Antibody mutations against a Sphingopyxis DUF3088 domain-containing protein

This site on the Sphingopyxis DUF3088 domain-containing protein poses a mixed chemical problem. Made mostly of loops, it sets arginines and glutamates beside aromatic and small nonpolar residues, so a binder must accommodate both charges while covering greasy surface.

Target sequence: MCMQPMLYLLKPADEDPPVVCPESALVEGLLVYYPAILDAVGVKRIGFARPRPDLVAALGEAYQGAPVLHFPKGAETPADAEATPEGERFLAGPDAIASYFASLGLAGRLAS

Starting antibody Fv: VH: EVQLVESGGGLVQPGGSLRLSCAASGFFVRSLTMSWVRQAPGKGLEWVATIQAGSGSTYYLDSVKGRFTISRDSSKNTLYLQMNSLRAEDTAVYYCAPEQDYAFDYWGQGTLVTVSS VL: DIQMTQSPSSLSASVGDRVTITCKASQNIKDLLAWYQQKPGKAPKTLIYLASFLFTGVPSRFSGSGSGTDFTLTISSLQPEDFATYFCLQNDGKTATFGQGTKVEIK

Computed backbone of the complex, before any changes:
């Protein structure tokens, strides 16, 4: 059984006016430009406000940042992947995630 | 469960040195941006230093630059603050805290540093 | 360097009062502002993050507003447990600055 990495993105907050996570929006833009990414990762769009139950379940209470790419156990991970004490592996933030997609030939790199 | 335990405080003379430690559990210190925040007795909170997740880039309050060094040891999962050339105005309770969404939601109990002749 | 000017420095209020505390930043800090409550001998507790988001378990009588340079913490109906010192925090992930604090006292 081959599991894919899971990409977590924040939905706009249901505020007045709405609040958007700019880093999640950036990664959403990559999915629009490079739809082949969706063949390589699953996507969960989660609530903006903390607590973020899906992230807590995946990475633990301390690791509720998004966007984040969570690798399944035993998967090959890039050298710069972070780890949790429970052995979960992940990339945090749009720079690391975009660089990973670029290294796989799935997306362009972010301009600096 | 996130826990932070500060230690290494004590009484020291002006011009002396101390190294504060912050032992973390429930997360790896390398994976989160970590800060030291201090509070002089009866006074407000003052940010002291930050070490960024991953890269380890460091930033300091102007009054402590050149005297204090923030660092971490991933093998011991511990954050440090090396404090040199201590002054009376450095007397404070020192807290360590990881950052989430640009806020400090978890704090240790603090460790008291007293700089007095 | 960003300066945070918090006002008032102290106030006296009765249970049930509406309390307003302000922070002004010396330059635009977007929404990167948090509010903390601190009681004597305790570490601070988060009330509000990103200017307006209520932290988990914080009563709904607390609210935050503002963006850019002018920010407000409001307690709609002060309770006995709300007598404490309140701090705002600007933090951009590199450097940070606390306001001077506001002590909220009975009467």
């Amino acid at each position: 059984m081959c599991m894919q990495p899971m990409l977590y993105l924040l939905k706009p907050a249901d505020e007045d006016p709405p609040v958007v996570c700019p880093e999640s929006a950036l990664v959403e833009g990559l999915l629009v430009y490079y739809p082949a990414i969706l063949d390589a990762v699953g996507v969960k769009r989660i609530g903006f406000a903390r607590p973020r139950p899906d992230l807590v379940a995946a990475l633990g209470e301390a690791y509720q940042g998004a966007p984040v790419l969570h690798f399944p156990k035993g998967a090959e991970t890039p050298a710069d992947a972070e780890a949790t004490p429970e052995g979960e592996r992940f990339l945090a933030g749009p720079d690391a995630i975009a660089s990973y997609f670029a290294s796989l030939g799935l997306a362009g790199r972010l301009a600096s | 469960e996130v826990q932070l335990v500060e230690s290494g405080g004590g009484l020291v003379q002006p011009g002396g040195s101390l190294r504060l430690s912050c032992a973390a559990s429930g997360f790896f210190v390398r994976s989160l941006t970590m800060s030291w925040v201090r509070q002089a007795p009866g006074k407000g909170l003052e940010w002291v230093a930050t070490i960024q997740a991953g890269s380890g880039s460091t930033y300091y309050l102007d009054s402590v630059k050149g005297r204090f060094t923030i660092s971490r040891d991933s093998s011991k999962n511990t954050l440090y603050l090396q404090m040199n050339s201590l002054r009376a105005e450095d007397t404070a309770v020192y807290y360590c805290a990881p950052e989430q969404d640009y806020a400090f939601d978890y704090w240790g109990q603090g460790t008291l540093v007293t700089v007095s002749s | 360097d960003i300066q945070m000017t918090q006002s008032p420095s102290s106030l006296s209020a009765s249970v049930g009062d509406r309390v307003t505390i302000t922070c002004k930043a010396s330059q635009n800090i977007k929404d990167l502002l948090a509010w903390y409550q601190q009681k004597p001998g305790k570490a601070p507790k988060t009330l509000i993050y990103l200017a307006s988001f209520l932290f988990t378990g914080v009563p709904s009588r607390f609210s935050g507003s503002g963006s850019g340079t002018d920010f407000t913490l409001t307690i709609s109906s002060l309770q006995p447990e709300d007598f404490a010192t309140y701090f705002c925090l600007q933090n951009d992930g590199k450097t940070a600055t606390f306001g001077q604090g506001t002590k909220v006292e009975i009467k």

All structures and binding effects here come from computation, not experiment. Numbering is sequential along each chain, not an antibody scheme. Binder residues are marked heavy or light.

Step 1. Heavy R30K with light Y49G is predicted to weaken binding relative to the start. Heavy Arg30 in CDR-H1 forms a salt bridge with target Glu82, which the shorter lysine does not keep. Light Tyr49, in the framework, hydrogen-bonds to the backbone of target Arg50, and glycine loses that contact. Either loss could be responsible.

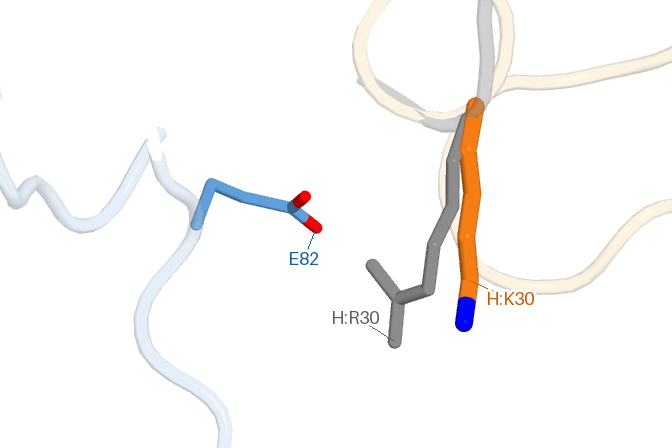
Heavy R30K beside target Glu82, with the old side chain gray, the new one orange and target residues blue. Here and below, any dashes link polar atoms that lie close in one sampled model; only those that persist from model to model count as bonds in the text.

Step 2. With heavy S31R, predicted affinity falls. This CDR-H1 residue still lies against target Tyr63, and its hydrogen bond to target Glu82 becomes a salt bridge. However, heavy Gln100 rearranges its contacts and light Leu50 leaves target Phe48. The long arginine may disturb the fit more than its charge repays.

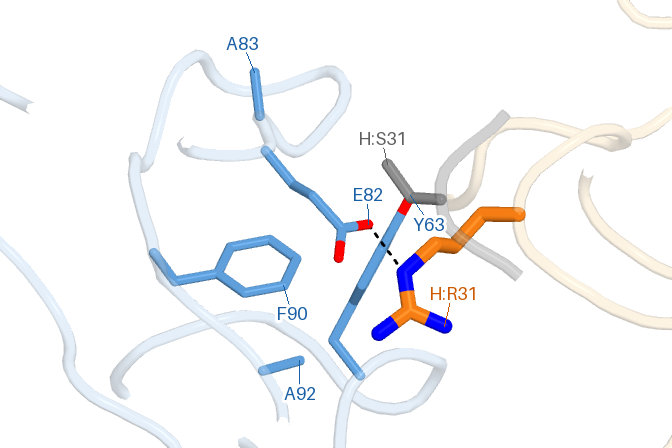
Heavy S31R among target Tyr63, Glu82 and Phe90.

Step 3. Light Y49S is predicted to be very harmful. The complex can no longer be modelled reliably, so the new contacts are unknown. Serine keeps a hydroxyl, but probably lacks the reach and bulk that tyrosine offers at target Arg50.

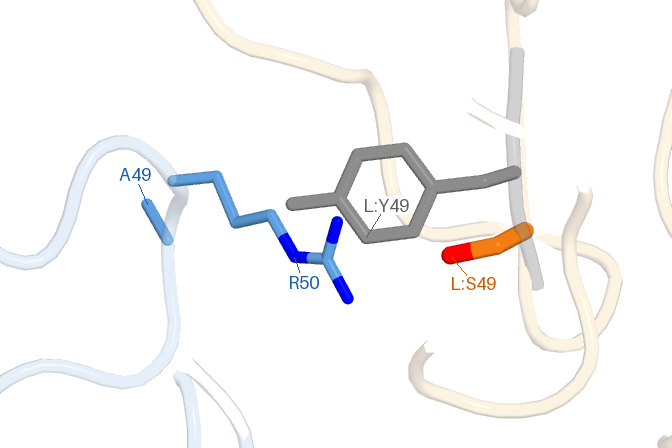
Light Y49S near target Ala49 and Arg50.

Step 4. Heavy F28N is predicted to be harmless, though no improvement. This CDR-H1 position keeps its backbone hydrogen bond to target Tyr63 and its contact with target Pro85. Asparagine gives up the ring's packing against target Ala83 and Thr84 but hydrogen-bonds to the Ala83 backbone, apparently an even trade. The running best keeps phenylalanine.

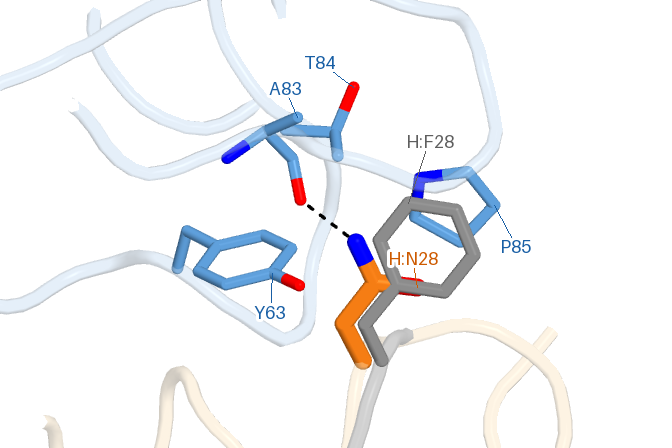
Heavy F28N with target Tyr63, Ala83, Thr84 and Pro85.

Step 5. Predicted affinity holds about level with heavy Y106H. Tyrosine in CDR-H3 rests against target Glu61, whereas histidine finds no lasting partner, suggesting that this contact contributes little. Heavy Gln100 also shifts a hydrogen bond from target Arg50 to the backbone of target Gln64. The mutation is not kept.

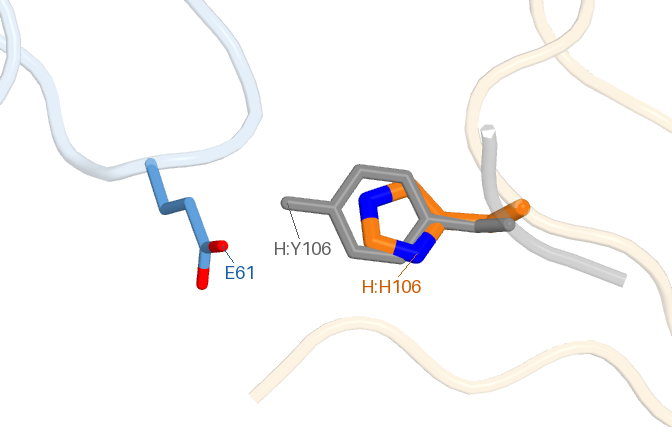
Heavy Y106H beside target Glu61.

Step 6. Heavy Q100Y with heavy D101Q is predicted to weaken binding severely. In CDR-H3, Gln100 hydrogen-bonds to target Arg50 and the Ala62 backbone, while Asp101 forms salt bridges with target Arg50 and Arg52. The variant has no dependable placement. Losing the negative charge is a plausible cause, but so is crowding by tyrosine.

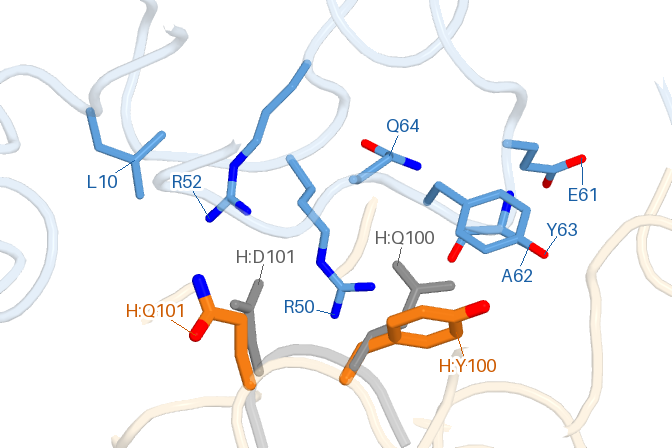
Heavy Q100Y and D101Q, laid onto the earlier design's pose, near target Arg50, Arg52 and Ala62.

Step 7. With heavy G26R and heavy D105F, predicted affinity rises, and the pair becomes the running best. In CDR-H1, a glycine that only grazes the target becomes an arginine forming a salt bridge with target Glu86. In CDR-H3, phenylalanine replaces a salt bridge to target Arg50 with packing, which arginine's flat, charged end can accept from a ring. Light Tyr49 also settles against Arg50, while heavy Gln100 loses its hydrogen bond there. The mutations' separate contributions are unknown.

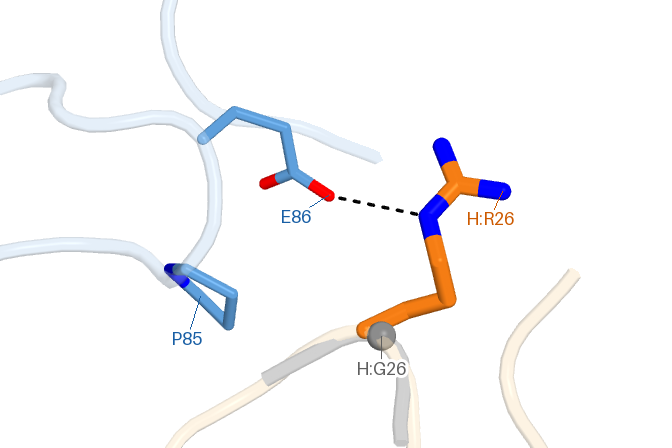
Heavy G26R near target Pro85 and Glu86.

Step 8. Heavy G54K is predicted to be helpful and joins the running best. Glycine in CDR-H2 has no lasting contact, while lysine reaches the backbone of target Ala92 with a hydrogen bond. That bond, and perhaps positive charge near target Glu82, seems to outweigh the loss of heavy Ser31's hydrogen bond to Glu82.

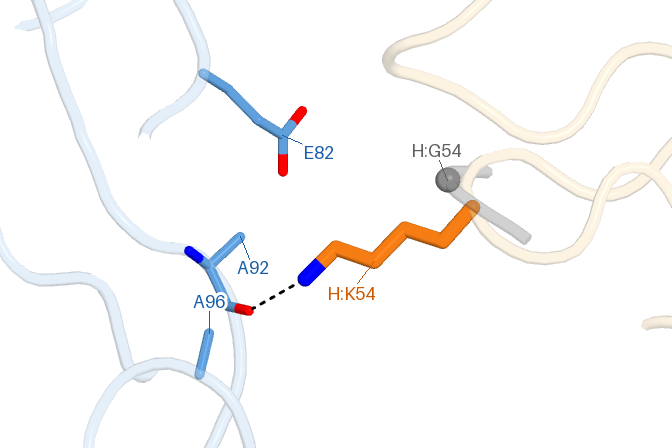
Heavy G54K with target Glu82, Ala92 and Ala96.

Step 9. Heavy F28Y with heavy K54R leaves predicted affinity essentially unchanged. Tyrosine reproduces phenylalanine's contacts. Arginine exchanges the bond to target Ala92 for packing and a salt bridge with target Glu82, and heavy Ser31 regains its bond to Glu82. Both conservative swaps appear tolerated, but neither is carried forward.

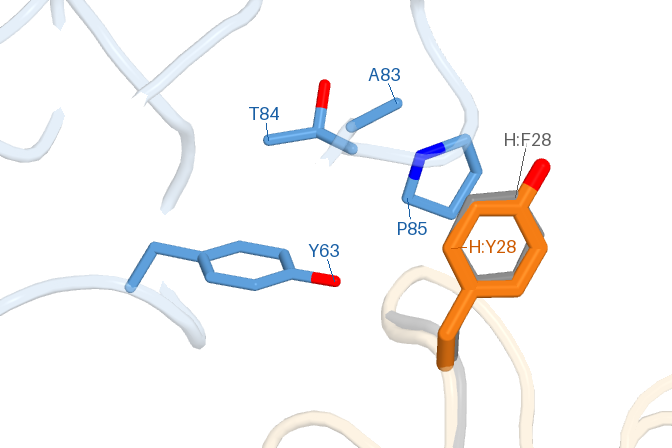
Heavy F28Y with target Tyr63, Ala83, Thr84 and Pro85.

Step 10. Light D31L with light L32K is predicted to strengthen binding, giving a new running best. Neither original CDR-L1 residue holds a contact. Leucine now meets target Val19, a natural nonpolar partner, while lysine stays unengaged. Heavy Ser31 and Lys54 both engage target Glu82. The leucine contact is an appealing explanation, but an indirect effect of lysine remains possible.

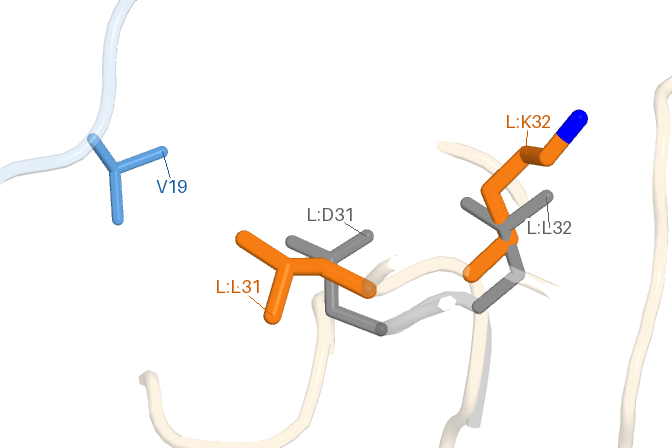
Light D31L and L32K near target Val19.

Step 11. Predicted affinity falls sharply with heavy F28T and light Y49H. Threonine adds a hydrogen bond to target Tyr63 but loses packing against target Ala83 and Thr84. Histidine still touches target Arg50, without tyrosine's bond to its backbone. Steps 3 and 4 make the light mutation the likelier cause, although this pair cannot establish it.

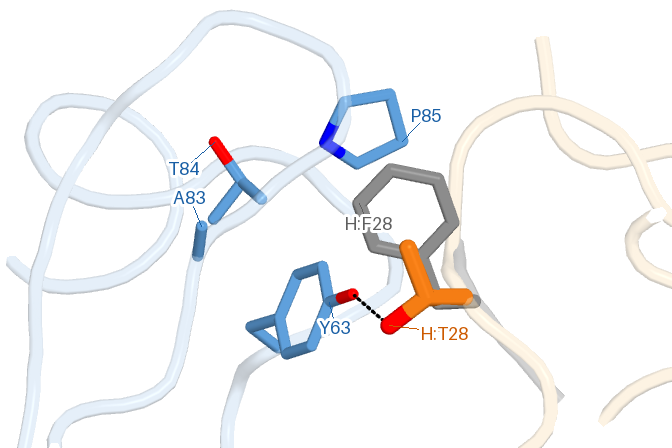
Heavy F28T with target Tyr63, Ala83, Thr84 and Pro85.

Step 12. Heavy F28A with light L31A is predicted to be harmful. Heavy Ala28 keeps the backbone bond to target Tyr63 but leaves target Ala83, Thr84 and Pro85 uncovered, without the compensating bond that asparagine makes. Light Ala31 loses target Val19. Either shortened side chain may account for the decline.

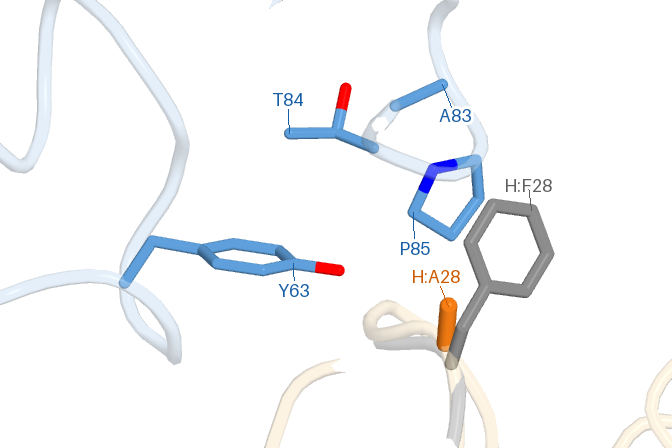
Heavy F28A with target Tyr63, Ala83, Thr84 and Pro85.

Step 13. Heavy F105W with light Y49L is predicted to weaken binding greatly. Tryptophan retains contact with target Arg50 and extends to target Gln64, while leucine loses both the packing and the backbone bond at Arg50. Suspicion again falls on replacing light Tyr49, though tryptophan's bulk may contribute.

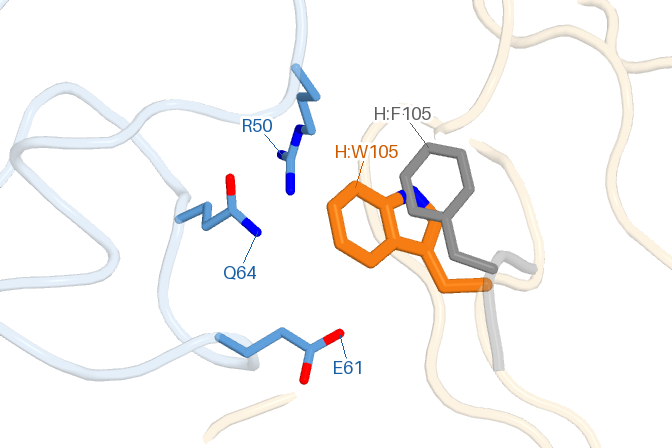
Heavy F105W near target Arg50, Glu61 and Gln64.

Step 14. Under heavy R26P and heavy D101P, predicted affinity falls steeply. No trustworthy arrangement of the complex emerges. The mutations remove the charges that pair with target Glu86, Arg50 and Arg52, and proline may also distort either loop. These effects cannot be separated.

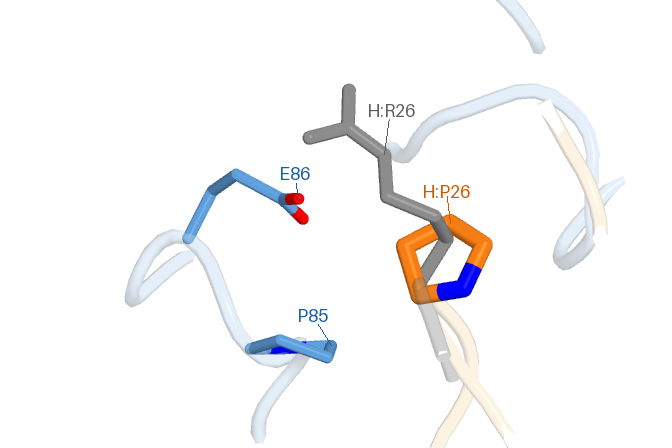
Heavy R26P, laid onto the earlier design's pose, near target Pro85 and Glu86.

Step 15. Heavy S31R with light S52K is predicted to be strongly harmful. Arginine again forms a salt bridge with target Glu82 and now also touches target Phe90. Lysine in CDR-L2 lies against target Glu15, which serine only brushes, but forms no salt bridge. Heavy Lys54 loses Glu82 and light Phe53 loses target Ala49. Displacement of neighbors would echo step 2, but the contacts do not explain the size of the drop.

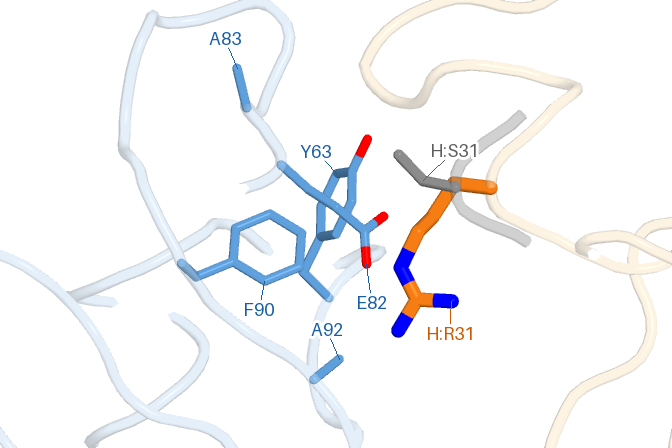
Heavy S31R among target Tyr63, Glu82 and Phe90.

The best design overall comes from step 10 and is predicted to bind far better than the start, with a confidently modelled interface. It carries heavy G26R, G54K and D105F and light D31L and L32K.

Final sequences: VH: EVQLVESGGGLVQPGGSLRLSCAASRFFVRSLTMSWVRQAPGKGLEWVATIQAKSGSTYYLDSVKGRFTISRDSSKNTLYLQMNSLRAEDTAVYYCAPEQDYAFFYWGQGTLVTVSS VL: DIQMTQSPSSLSASVGDRVTITCKASQNIKLKLAWYQQKPGKAPKTLIYLASFLFTGVPSRFSGSGSGTDFTLTISSLQPEDFATYFCLQNDGKTATFGQGTKVEIK

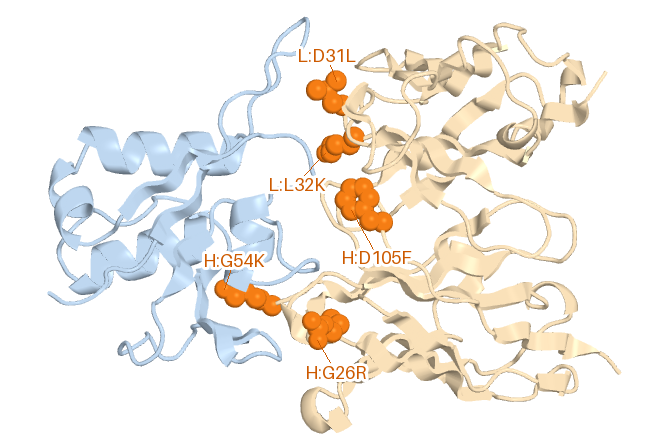
The final complex, with the target pale blue, the binder pale orange and side chains that differ from the start as orange spheres.

The predictions favor surrounding target Arg50 with tyrosine at light 49, phenylalanine at heavy 105 and aspartate at heavy 101, which also pairs with target Arg52. The evidence is strongest for the tyrosine, since every variant replacing it fares worse. Heavy 101 and 105 change only alongside other positions.

Near the target's glutamates, the predictions favor long, positive side chains at heavy 26, facing Glu86, and heavy 54, near Glu82, with the small serine retained at heavy 31. The nonpolar patch suits leucine at light 31, adopted together with lysine at light 32, against target Val19. Light Leu50 and Phe53 cover target Phe48, and heavy Phe27 covers target Ala62 and Tyr63, though these are untested. Heavy 28 accepts an aromatic ring or asparagine, and heavy 106 tolerates histidine.

The predictions argue against replacing light Tyr49, altering the heavy Gln100–Asp101 pair, introducing prolines at heavy 26 and 101 together, shortening both heavy 28 and light 31 to alanine, or placing arginine at heavy 31, even though it makes a salt bridge.